# Mutating a minibinder against a Knr4/Smi1-like protein

The target is a Knr4/Smi1-like domain-containing protein from Chromobacterium, possibly just one domain of it.

Target sequence: MTQYLPLGISSEDLNFLIKHGVKLDKRKKQQMLQAYNFKERPSTTTLIDFFGKLDISPAQDYLEFLSKYNGGKPEPSAIKIKTKSISIQYFYAHSTPLASCTLDYAITMYKGRIPLGYIPIAHDSGGSLLLLSCIGNNKGEVYYWDHNDEADCSAEPFFGNMAKVATSFTDLDRMFQ

The binder is a 63-residue minibinder with three helices.

Starting binder sequence: MSKAQKQRRFIHRQLSEMADLHKEAEENGDTVPAKKKLKDIIETTDDEQVFLAALKQLKELEQ

Backbone model:
């Protein structure tokens, strides 16, 4: 069963860094520990309002994930896609002290680079994305957006660098290994 | 390119380079250079995504 660890770093992560000689300044340490201990979770009503202001209506199972976990780091983190395995770093949160880890930040960052009606919901360690379709007959499907496949990138935001991963967020959740 | 677009490309380049460090360490049979670079990135980066990626990679190399 997939677990979703909070964003930021735990006390165990901090001890690991100290053991390996990594020095963090106090502000960075506090921010990362604060994010790990951030316990607020958005209601489904809050999420519908948030996405509604963006003219987006994600499938219910994804909204339930956000309401339960508010994003986070999947463990285990690997997903097999045909002939390759990707490692998902984290799912964007609705709210977190780490501003760049929010859905609002990610949607704004990738505006104009991904197809209309799709939102970035997670990324792998190399900066490629998982996208959720929120529109049409594909609503609820999850796609891998390959940032490194630049030969297929065009001004038209089509599926040249995208591959379907799962039929729903629930399906995606079962794929982590 | 706007300032935001330049920062975004820089971050993606960093993420890609870190993903390659693990692969290179395995190919060379020597993780010391990769670990040193990852520790420096963790200490110096102002980007939360880069920080979390570098930490994840460092933990994987220490396994």
């Amino acid at each position: 069963m997939t677990q979703y660890l909070p964003l930021g770093i735990s006390s165990e992560d901090l001890n690991f860094l100290i053991k390996h000689g990594v020095k963090l300044d106090k502000r960075k340490k506090q921010q990362m520990l604060q994010a790990y201990n951030f316990k607020e979770r958005p209601s489904t009503t809050t999420l519908i309002d948030f996405f509604g202001k963006l003219d987006i209506s994600p499938a219910q199972d994804y909204l339930e994930f956000l309401s339960k976990y508010n994003g986070g780091k999947p463990e285990p983190s690997a997903i097999k896609i045909k002939t390759k395995s990707i490692s998902i770093q984290y799912f964007y949160a609705h709210s977190t002290p780490l501003a760049s880890c929010t859905l609002d930040y990610a949607i704004t960052m990738y505006k104009g680079r991904i197809p209309l009606g799709y939102i970035p919901i997670a990324h792998d360690s190399g900066g490629s994305l998982l996208l959720l379709s929120c529109i049409g007959n594909n609503k609820g499907e999850v796609y891998y957006w390959d940032h490194n496949d630049e030969a297929d990138c065009s001004a038209e935001p089509f599926f040249g660098n995208m591959a379907k991963v799962a039929t729903s967020f629930t399906d995606l959740d079962r794929m982590f290994q | 390119m706007s300032k935001a677009q330049k920062q975004r490309r820089f971050i993606h380049r960093q993420l890609s380079e870190m993903a390659d460090l693990h692969k290179e360490a395995e190919e060379n049979g020597d993780t010391v250079p990769a670990k040193k670079k990852l520790k420096d990135i963790i200490e110096t980066t102002d980007d939360e995504q880069v920080f979390l990626a570098a930490l994840k990679q460092l933990k994987e190399l220490e396994q």

At one end of the site, the target's F16, L17, V22 and M32 offer hydrophobic surface to binder helices 2 and 3, bordered by charged D13, K23 and K28. Target Q89 and Y90 lie beside helix 3, and at the other end target M109, Y110, R113 and H147 face helix 1.

Every structure and binding effect here is a computational prediction, not a measurement. Each round mutates the baseline, meaning the best design so far.

## Round 1: A53->S

A53, on binder helix 3, only grazes target Q89 and S125. Following A53->S, predicted binding is essentially unaltered. Serine settles against Q89, but binder Q49 loses its hydrogen bonds to target Q89 and H123, so the changes may cancel. The starting design remains the baseline.

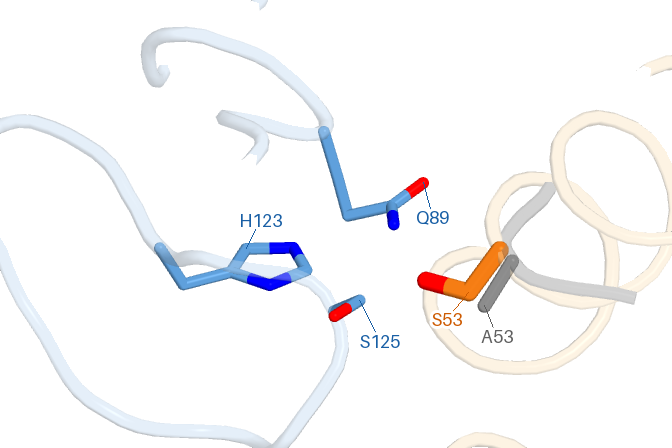
A53->S near target Q89, H123 and S125, with the old side chain gray, the new one orange and target residues blue. Only one of the repeated predictions is pictured each time, with dashes for its possible hydrogen bonds; the description keeps to bonds found in a majority of the models.

## Round 2: E48->R and E62->D

On helix 3, E48 hydrogen-bonds to target Q31 and S100 and rests on M32 and L98, while E62 contacts target F16 and H20. The pair's effect on predicted binding is neutral, and neither is kept. Arginine gives up S100 but retains the rest and reaches target K28; aspartate does what glutamate did. Position 48 apparently need not be acidic.

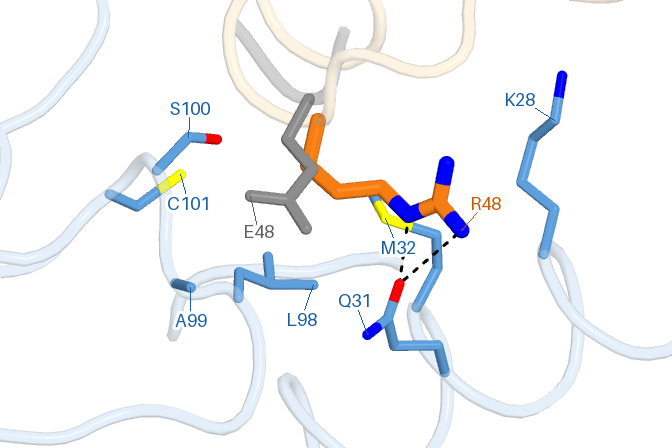
E48->R among target K28, Q31, M32, L98 and S100.

## Round 3: R9->K and A53->V

R9, on helix 1, has no stable partner, and A53 just brushes target Q89 and S125. I'd call this pair a predicted winner, and both enter the baseline.

Lysine also lacks a partner, while valine lies against Q89. Binder R8 gains a salt bridge to target E150 and binder H12 engages target G127, although binder Q49 loses the same bonds as in round 1. Valine may fill the gap better than serine, or helix 1 may sit better; neither mutation can be credited alone.

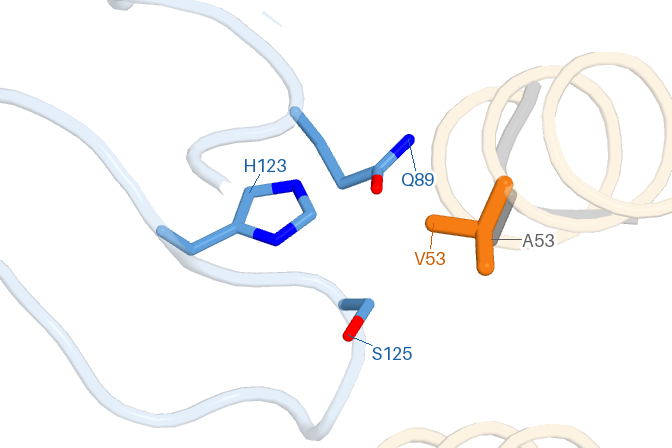
A53->V beside target Q89, H123 and S125.

## Round 4: E43->Q

E43, on helix 2, leans on target V22 and hydrogen-bonds to the backbone of K23, while its own backbone bonds to K28. As for E43->Q, the binder is expected to bind about as well as before. Glutamine retains only the V22 contact, suggesting that the charge and those bonds are dispensable here. The baseline stands.

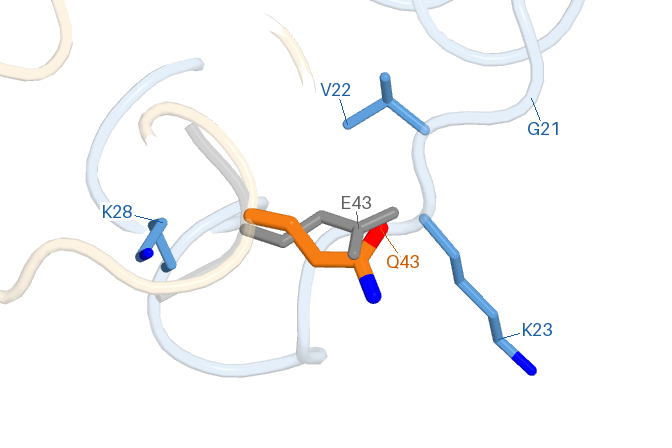
E43->Q beside target V22, K23 and K28.

## Round 5: E43->Q and L58->Y

The same change to E43, beside target V22, K23 and K28, now comes with a mutation of L58, which rests on target F16 from helix 3. Following these mutations, predicted binding is reduced, and both are dropped.

This time glutamine preserves glutamate's contacts. Tyrosine touches F16 and H20, but binder L55 loses touch with target D13. Since E43->Q alone is neutral, I suspect the bulky ring, which may unsettle helix 3.

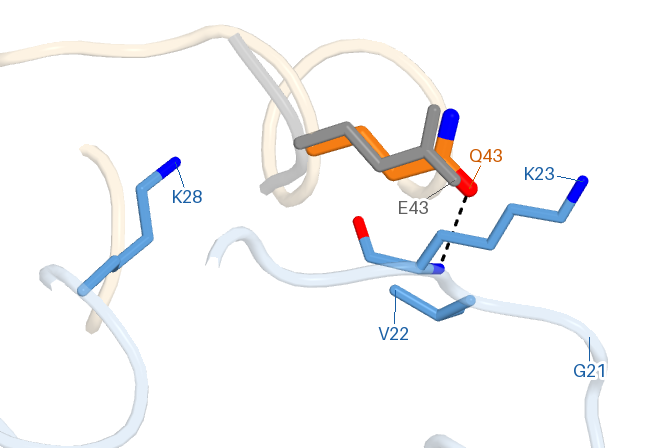
E43->Q with target G21, V22, K23 and K28.

## Round 6: E62->K

E62, at the end of helix 3, lies against target F16 and H20 and hydrogen-bonds to the latter. The computed effect of E62->K on binding is neutral, so the baseline holds. Lysine finds no lasting partner, which suggests that this edge position contributes little.

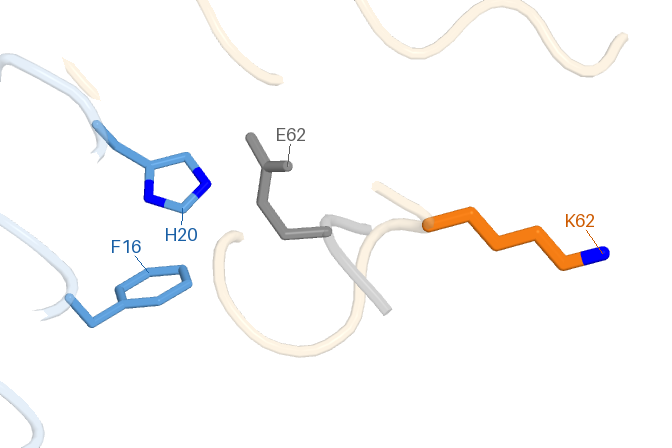
E62->K near target F16 and H20.

## Round 7: L55->V and K56->T

On helix 3, L55 covers target D13, F16 and L17, and K56 hydrogen-bonds to target S77 and touches Q89. I'd call the pair neutral for predicted binding, and it is not retained. Valine reaches only L17, threonine bonds to Q89, and binder I42 and E43 lose their backbone bonds to target K28. The contacts don't explain why these losses cost so little.

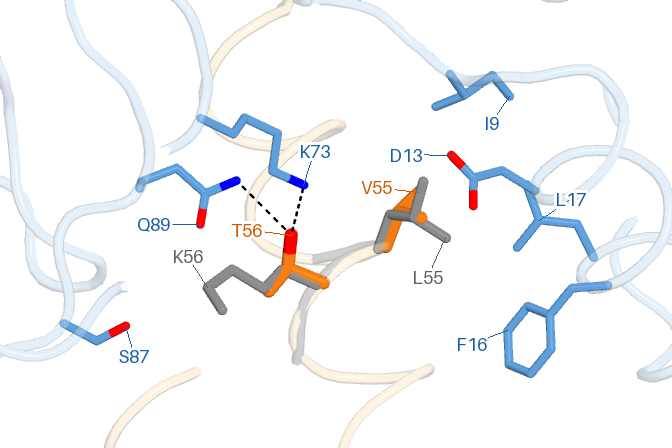
L55->V and K56->T with target D13, F16, L17 and Q89.

## Round 8: S16->Q

S16, on helix 1, sits at the fringe of target G126 and H147. With S16->Q, the modelled binder ends up binding about as well as before, so serine stays. Glutamine hydrogen-bonds to H147, but such a bond may do little more than replace one to water.

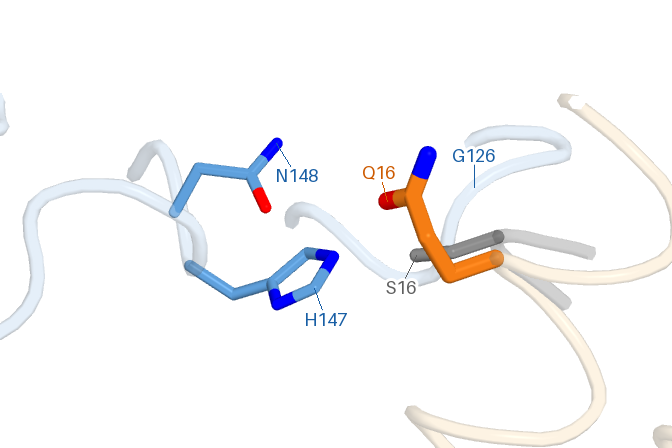
S16->Q near target G126, H147 and N148.

## Round 9: E43->Y and T45->D

E43 contacts target V22, K23 and K28, and T45, in the loop after helix 2, bonds to K28 through its backbone. Following the two mutations, predicted binding is sharply reduced, and both are discarded.

Tyrosine hardly engages those residues, aspartate keeps the backbone bond, and binder I42 loses its own bond to K28. That bond also goes in round 7 without harm, so it is an incomplete explanation. The ring may fit poorly, or aspartate may strain the loop.

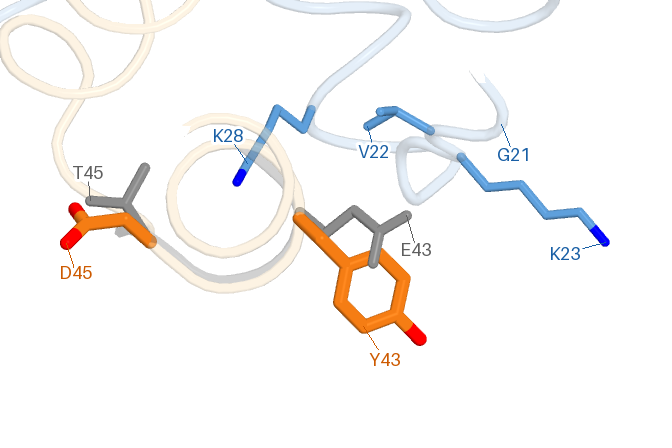
E43->Y and T45->D beside target V22, K23 and K28.

## Round 10: L52->K

L52, on helix 3, sits against target G8 and Y90. The effect of L52->K on predicted binding is neutral, and leucine remains. Lysine still rests on Y90 and hydrogen-bonds to the backbone of G8. Its long aliphatic stem probably stands in for leucine while the amine finds a polar partner.

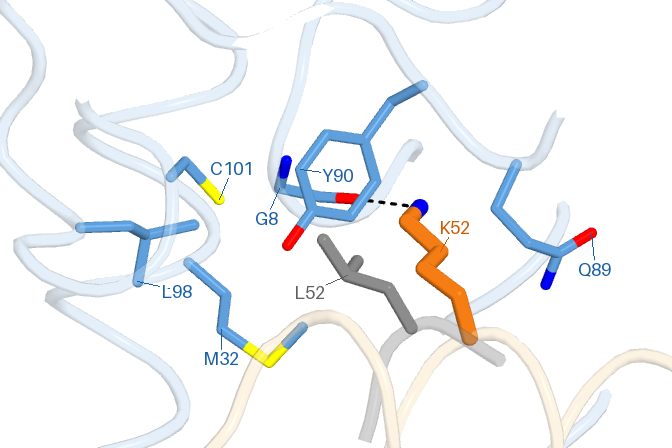
L52->K near target G8 and Y90.

## Round 11: K56->Q

Binder K56 hydrogen-bonds to target S77 and lies along Q89. I'd call K56->Q neutral for computed binding, leaving the baseline as it is. Glutamine only skims Q89, so lysine's contacts seem to be worth little.

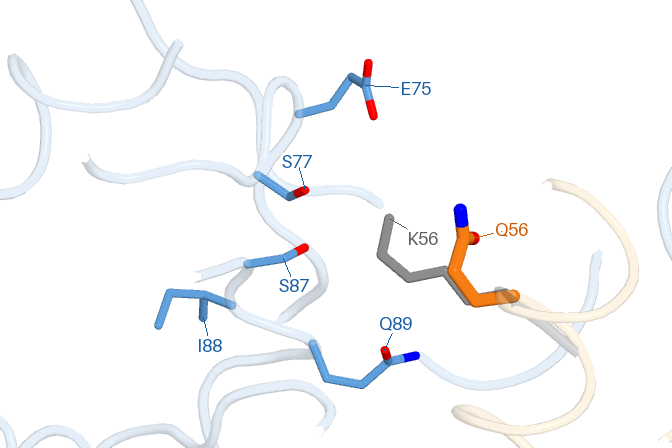
K56->Q near target S77, S87 and Q89.

## Round 12: K56->E

This mutation reverses the charge of the same lysine, beside target S77 and Q89. As for K56->E, the binder is predicted to bind much as before, and lysine stays. Glutamate trades the old contacts for a salt bridge with target K73, probably too exposed to pay.

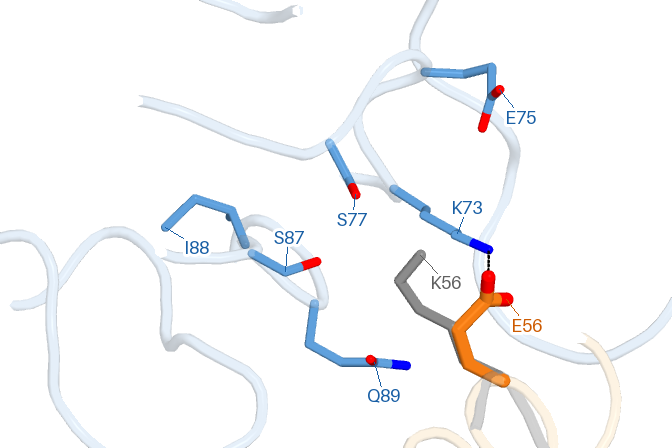
K56->E with target K73, S77 and Q89.

## Round 13: T45->A

Binder T45 meets the target through a backbone hydrogen bond to K28. Following T45->A, predicted binding is unaltered, as is the baseline. Alanine makes the same bond, as expected of a main-chain interaction. Threonine's side chain looks unnecessary, though that does not clear the aspartate of round 9.

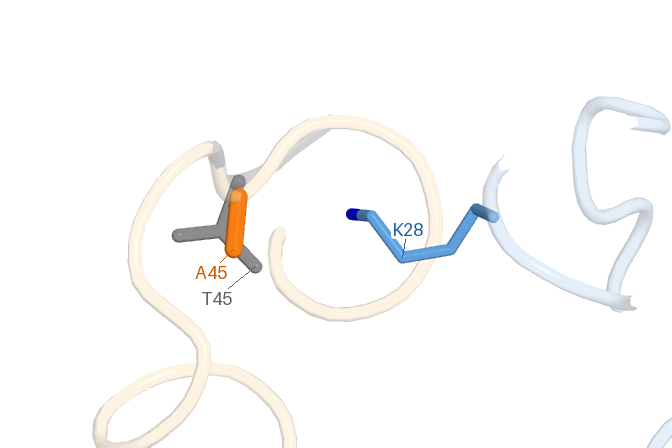
T45->A beside target K28.

## Round 14: K39->F and E43->K

On helix 2, K39 hydrogen-bonds to the backbone of target H20 and touches V22, while E43 contacts V22, K23 and K28. The pair's predicted effect on binding is negative, and neither is carried forward.

Phenylalanine lies on H20 and V22 without the hydrogen bond, and the new lysine keeps only V22. Binder R8 and H12 also lose target E150 and G127, respectively. A positive charge near target K23 and K28 may be unwelcome, but the phenylalanine could equally be responsible.

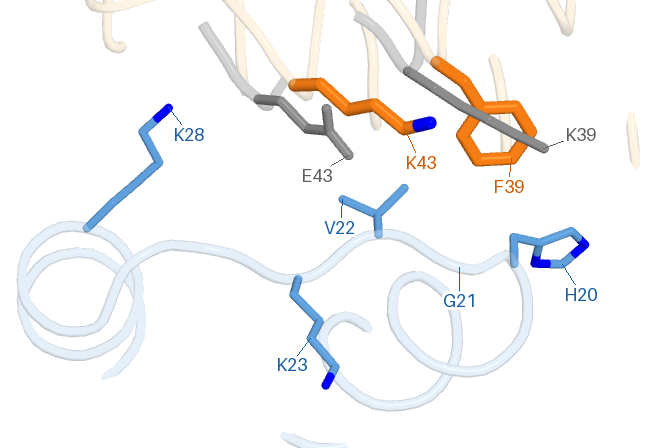
K39->F and E43->K along target H20, V22, K23 and K28.

## Round 15: Q49->I

In the baseline, Q49 on helix 3 hydrogen-bonds to target Y90 and touches S100. I'd call Q49->I neutral for predicted binding, so glutamine stays. Isoleucine keeps the S100 contact, which binder E48 now shares, and that packing may offset the missing bond.

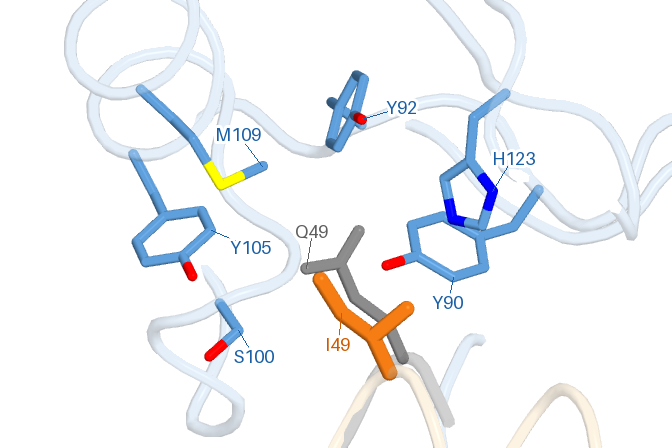
Q49->I near target Y90, S100 and H123.

## Round 16: E48->A and K56->R

Binder E48 hydrogen-bonds to target Q31, A99 and S100 and rests on M32 and L98; binder K56 contacts S77 and Q89. With this pair, the binder is expected to bind about as well as before, and the baseline holds.

Alanine retains just L98, whereas arginine forms a salt bridge with target E75 and hydrogen bonds to S87, I88 and Q89. Gain may balance loss, or both positions may simply be permissive, as earlier rounds suggest.

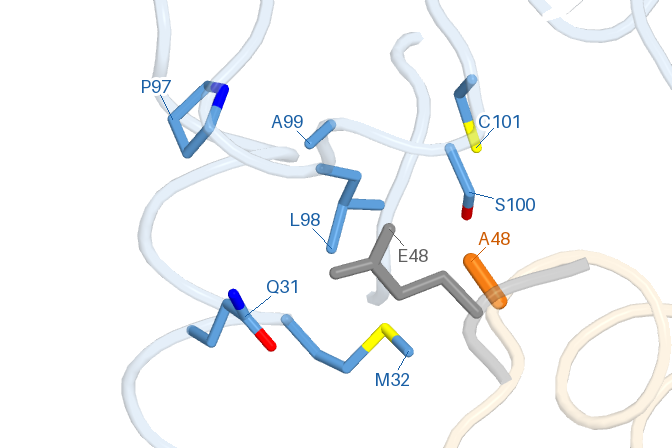
E48->A among target Q31, M32, L98, A99 and S100.

## Round 17: K39->R

Binder K39 bonds to the backbone of target H20 and leans on V22. Following K39->R, computed binding is essentially unaltered, and lysine is retained. Arginine keeps V22 but not the bond, so losing that bond is unlikely to explain round 14 by itself.

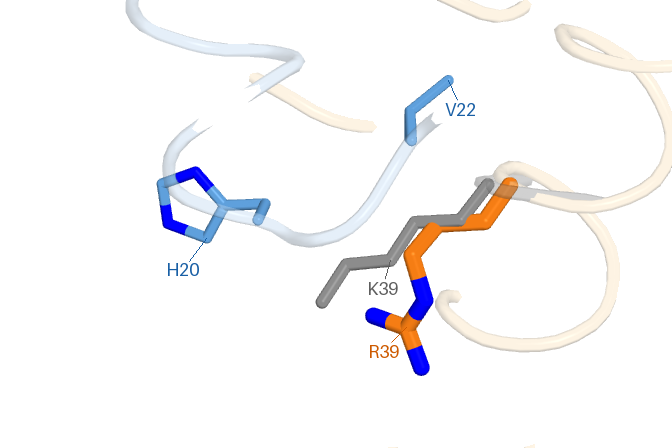
K39->R beside target H20 and V22.

## Round 18: L52->T and L58->Y

Binder L52 rests on target G8 and Y90, and binder L58 on target F16. The effect of the pair on predicted binding is strongly negative, and both are rejected.

Threonine holds Y90 but loses G8, and tyrosine again touches F16 and H20. On helix 1, binder H12 loses target Y110 and binder R8 loses E150, hinting at a shift of the whole binder. Tyrosine is already suspect from round 5. Threonine, shorter than leucine or lysine and less comfortable in a helix, may compound the problem.

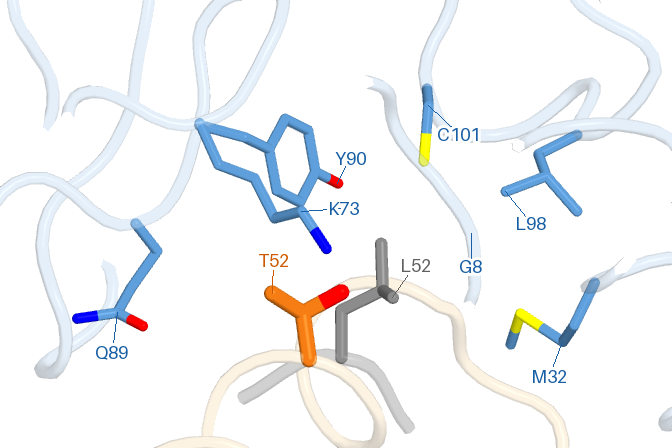
L52->T near target G8, M32 and Y90.

## Round 19: H12->Q

H12, on helix 1, packs against and hydrogen-bonds to target Y110, G127 and H147. I'd call H12->Q a winner for predicted binding, and it joins the baseline.

Glutamine keeps those partners and adds a hydrogen bond to target R113. Binder M1, A4 and Q5 now reach target R113, M109 and T108, respectively. Binder R8 loses its E150 salt bridge but also escapes the like charge of R113. The flexible amide, both donor and acceptor, probably lets helix 1 seat more fully.

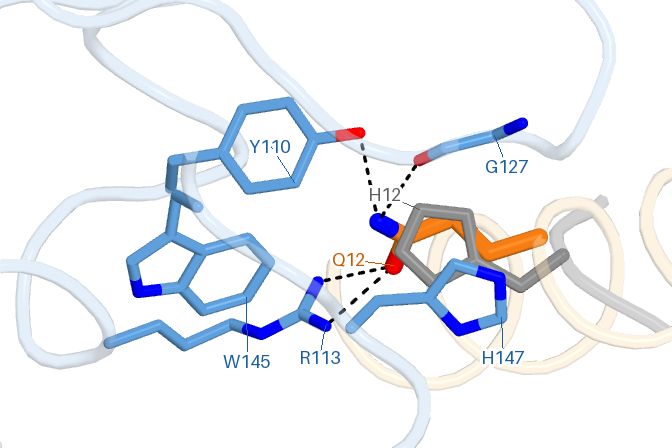
H12->Q among target Y110, R113, G127 and H147.

## What the predictions favor

The best design carries R9->K, H12->Q and A53->V. It is predicted to bind better than the start, with a confidently modelled interface.

Final binder sequence: MSKAQKQRKFIQRQLSEMADLHKEAEENGDTVPAKKKLKDIIETTDDEQVFLVALKQLKELEQ

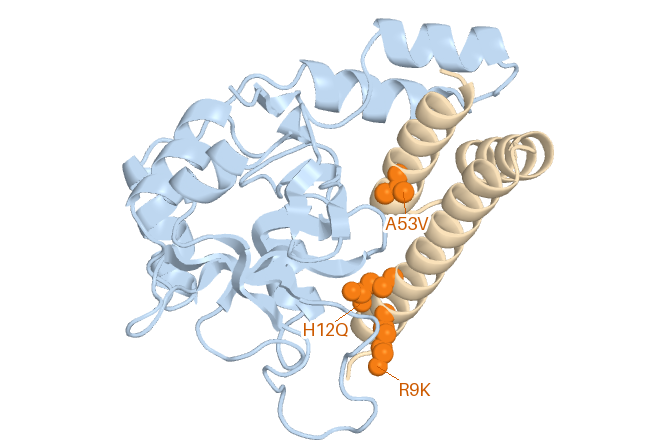
The final complex, with the target pale blue, the binder pale orange and side chains that differ from the start as orange spheres.

The predictions favor a hydrophobic center: binder I42 on target L17 and V22, F51 on I9, L24, K28 and M32, and L55 and L58 on F16. Beside it, binder K59 pairs with target D13. I42, F51 and K59 are never mutated, so their importance is inferred from contacts alone. Position 52 seems to want a side chain long enough to span target G8 and Y90, whether leucine or lysine.

The clearest preference is glutamine at binder position 12, bonding among target Y110, R113, G127 and H147. Valine at 53, against target Q89 and S125, is favored only in company with lysine at 9. Positions 16, 48, 49, 56 and 62 tolerate the changes tried, and new polar contacts there bring no predicted gain.

The predictions favor glutamate or glutamine at 43 and leucine at 58. They argue against tyrosine at 58, especially with threonine at 52, and against combining E43->Y with T45->D or K39->F with E43->K. Each of those pairs puts an aromatic ring in place of a non-aromatic side chain along the target's F16 to K28 stretch, so I would avoid that there, although no ring is tested alone.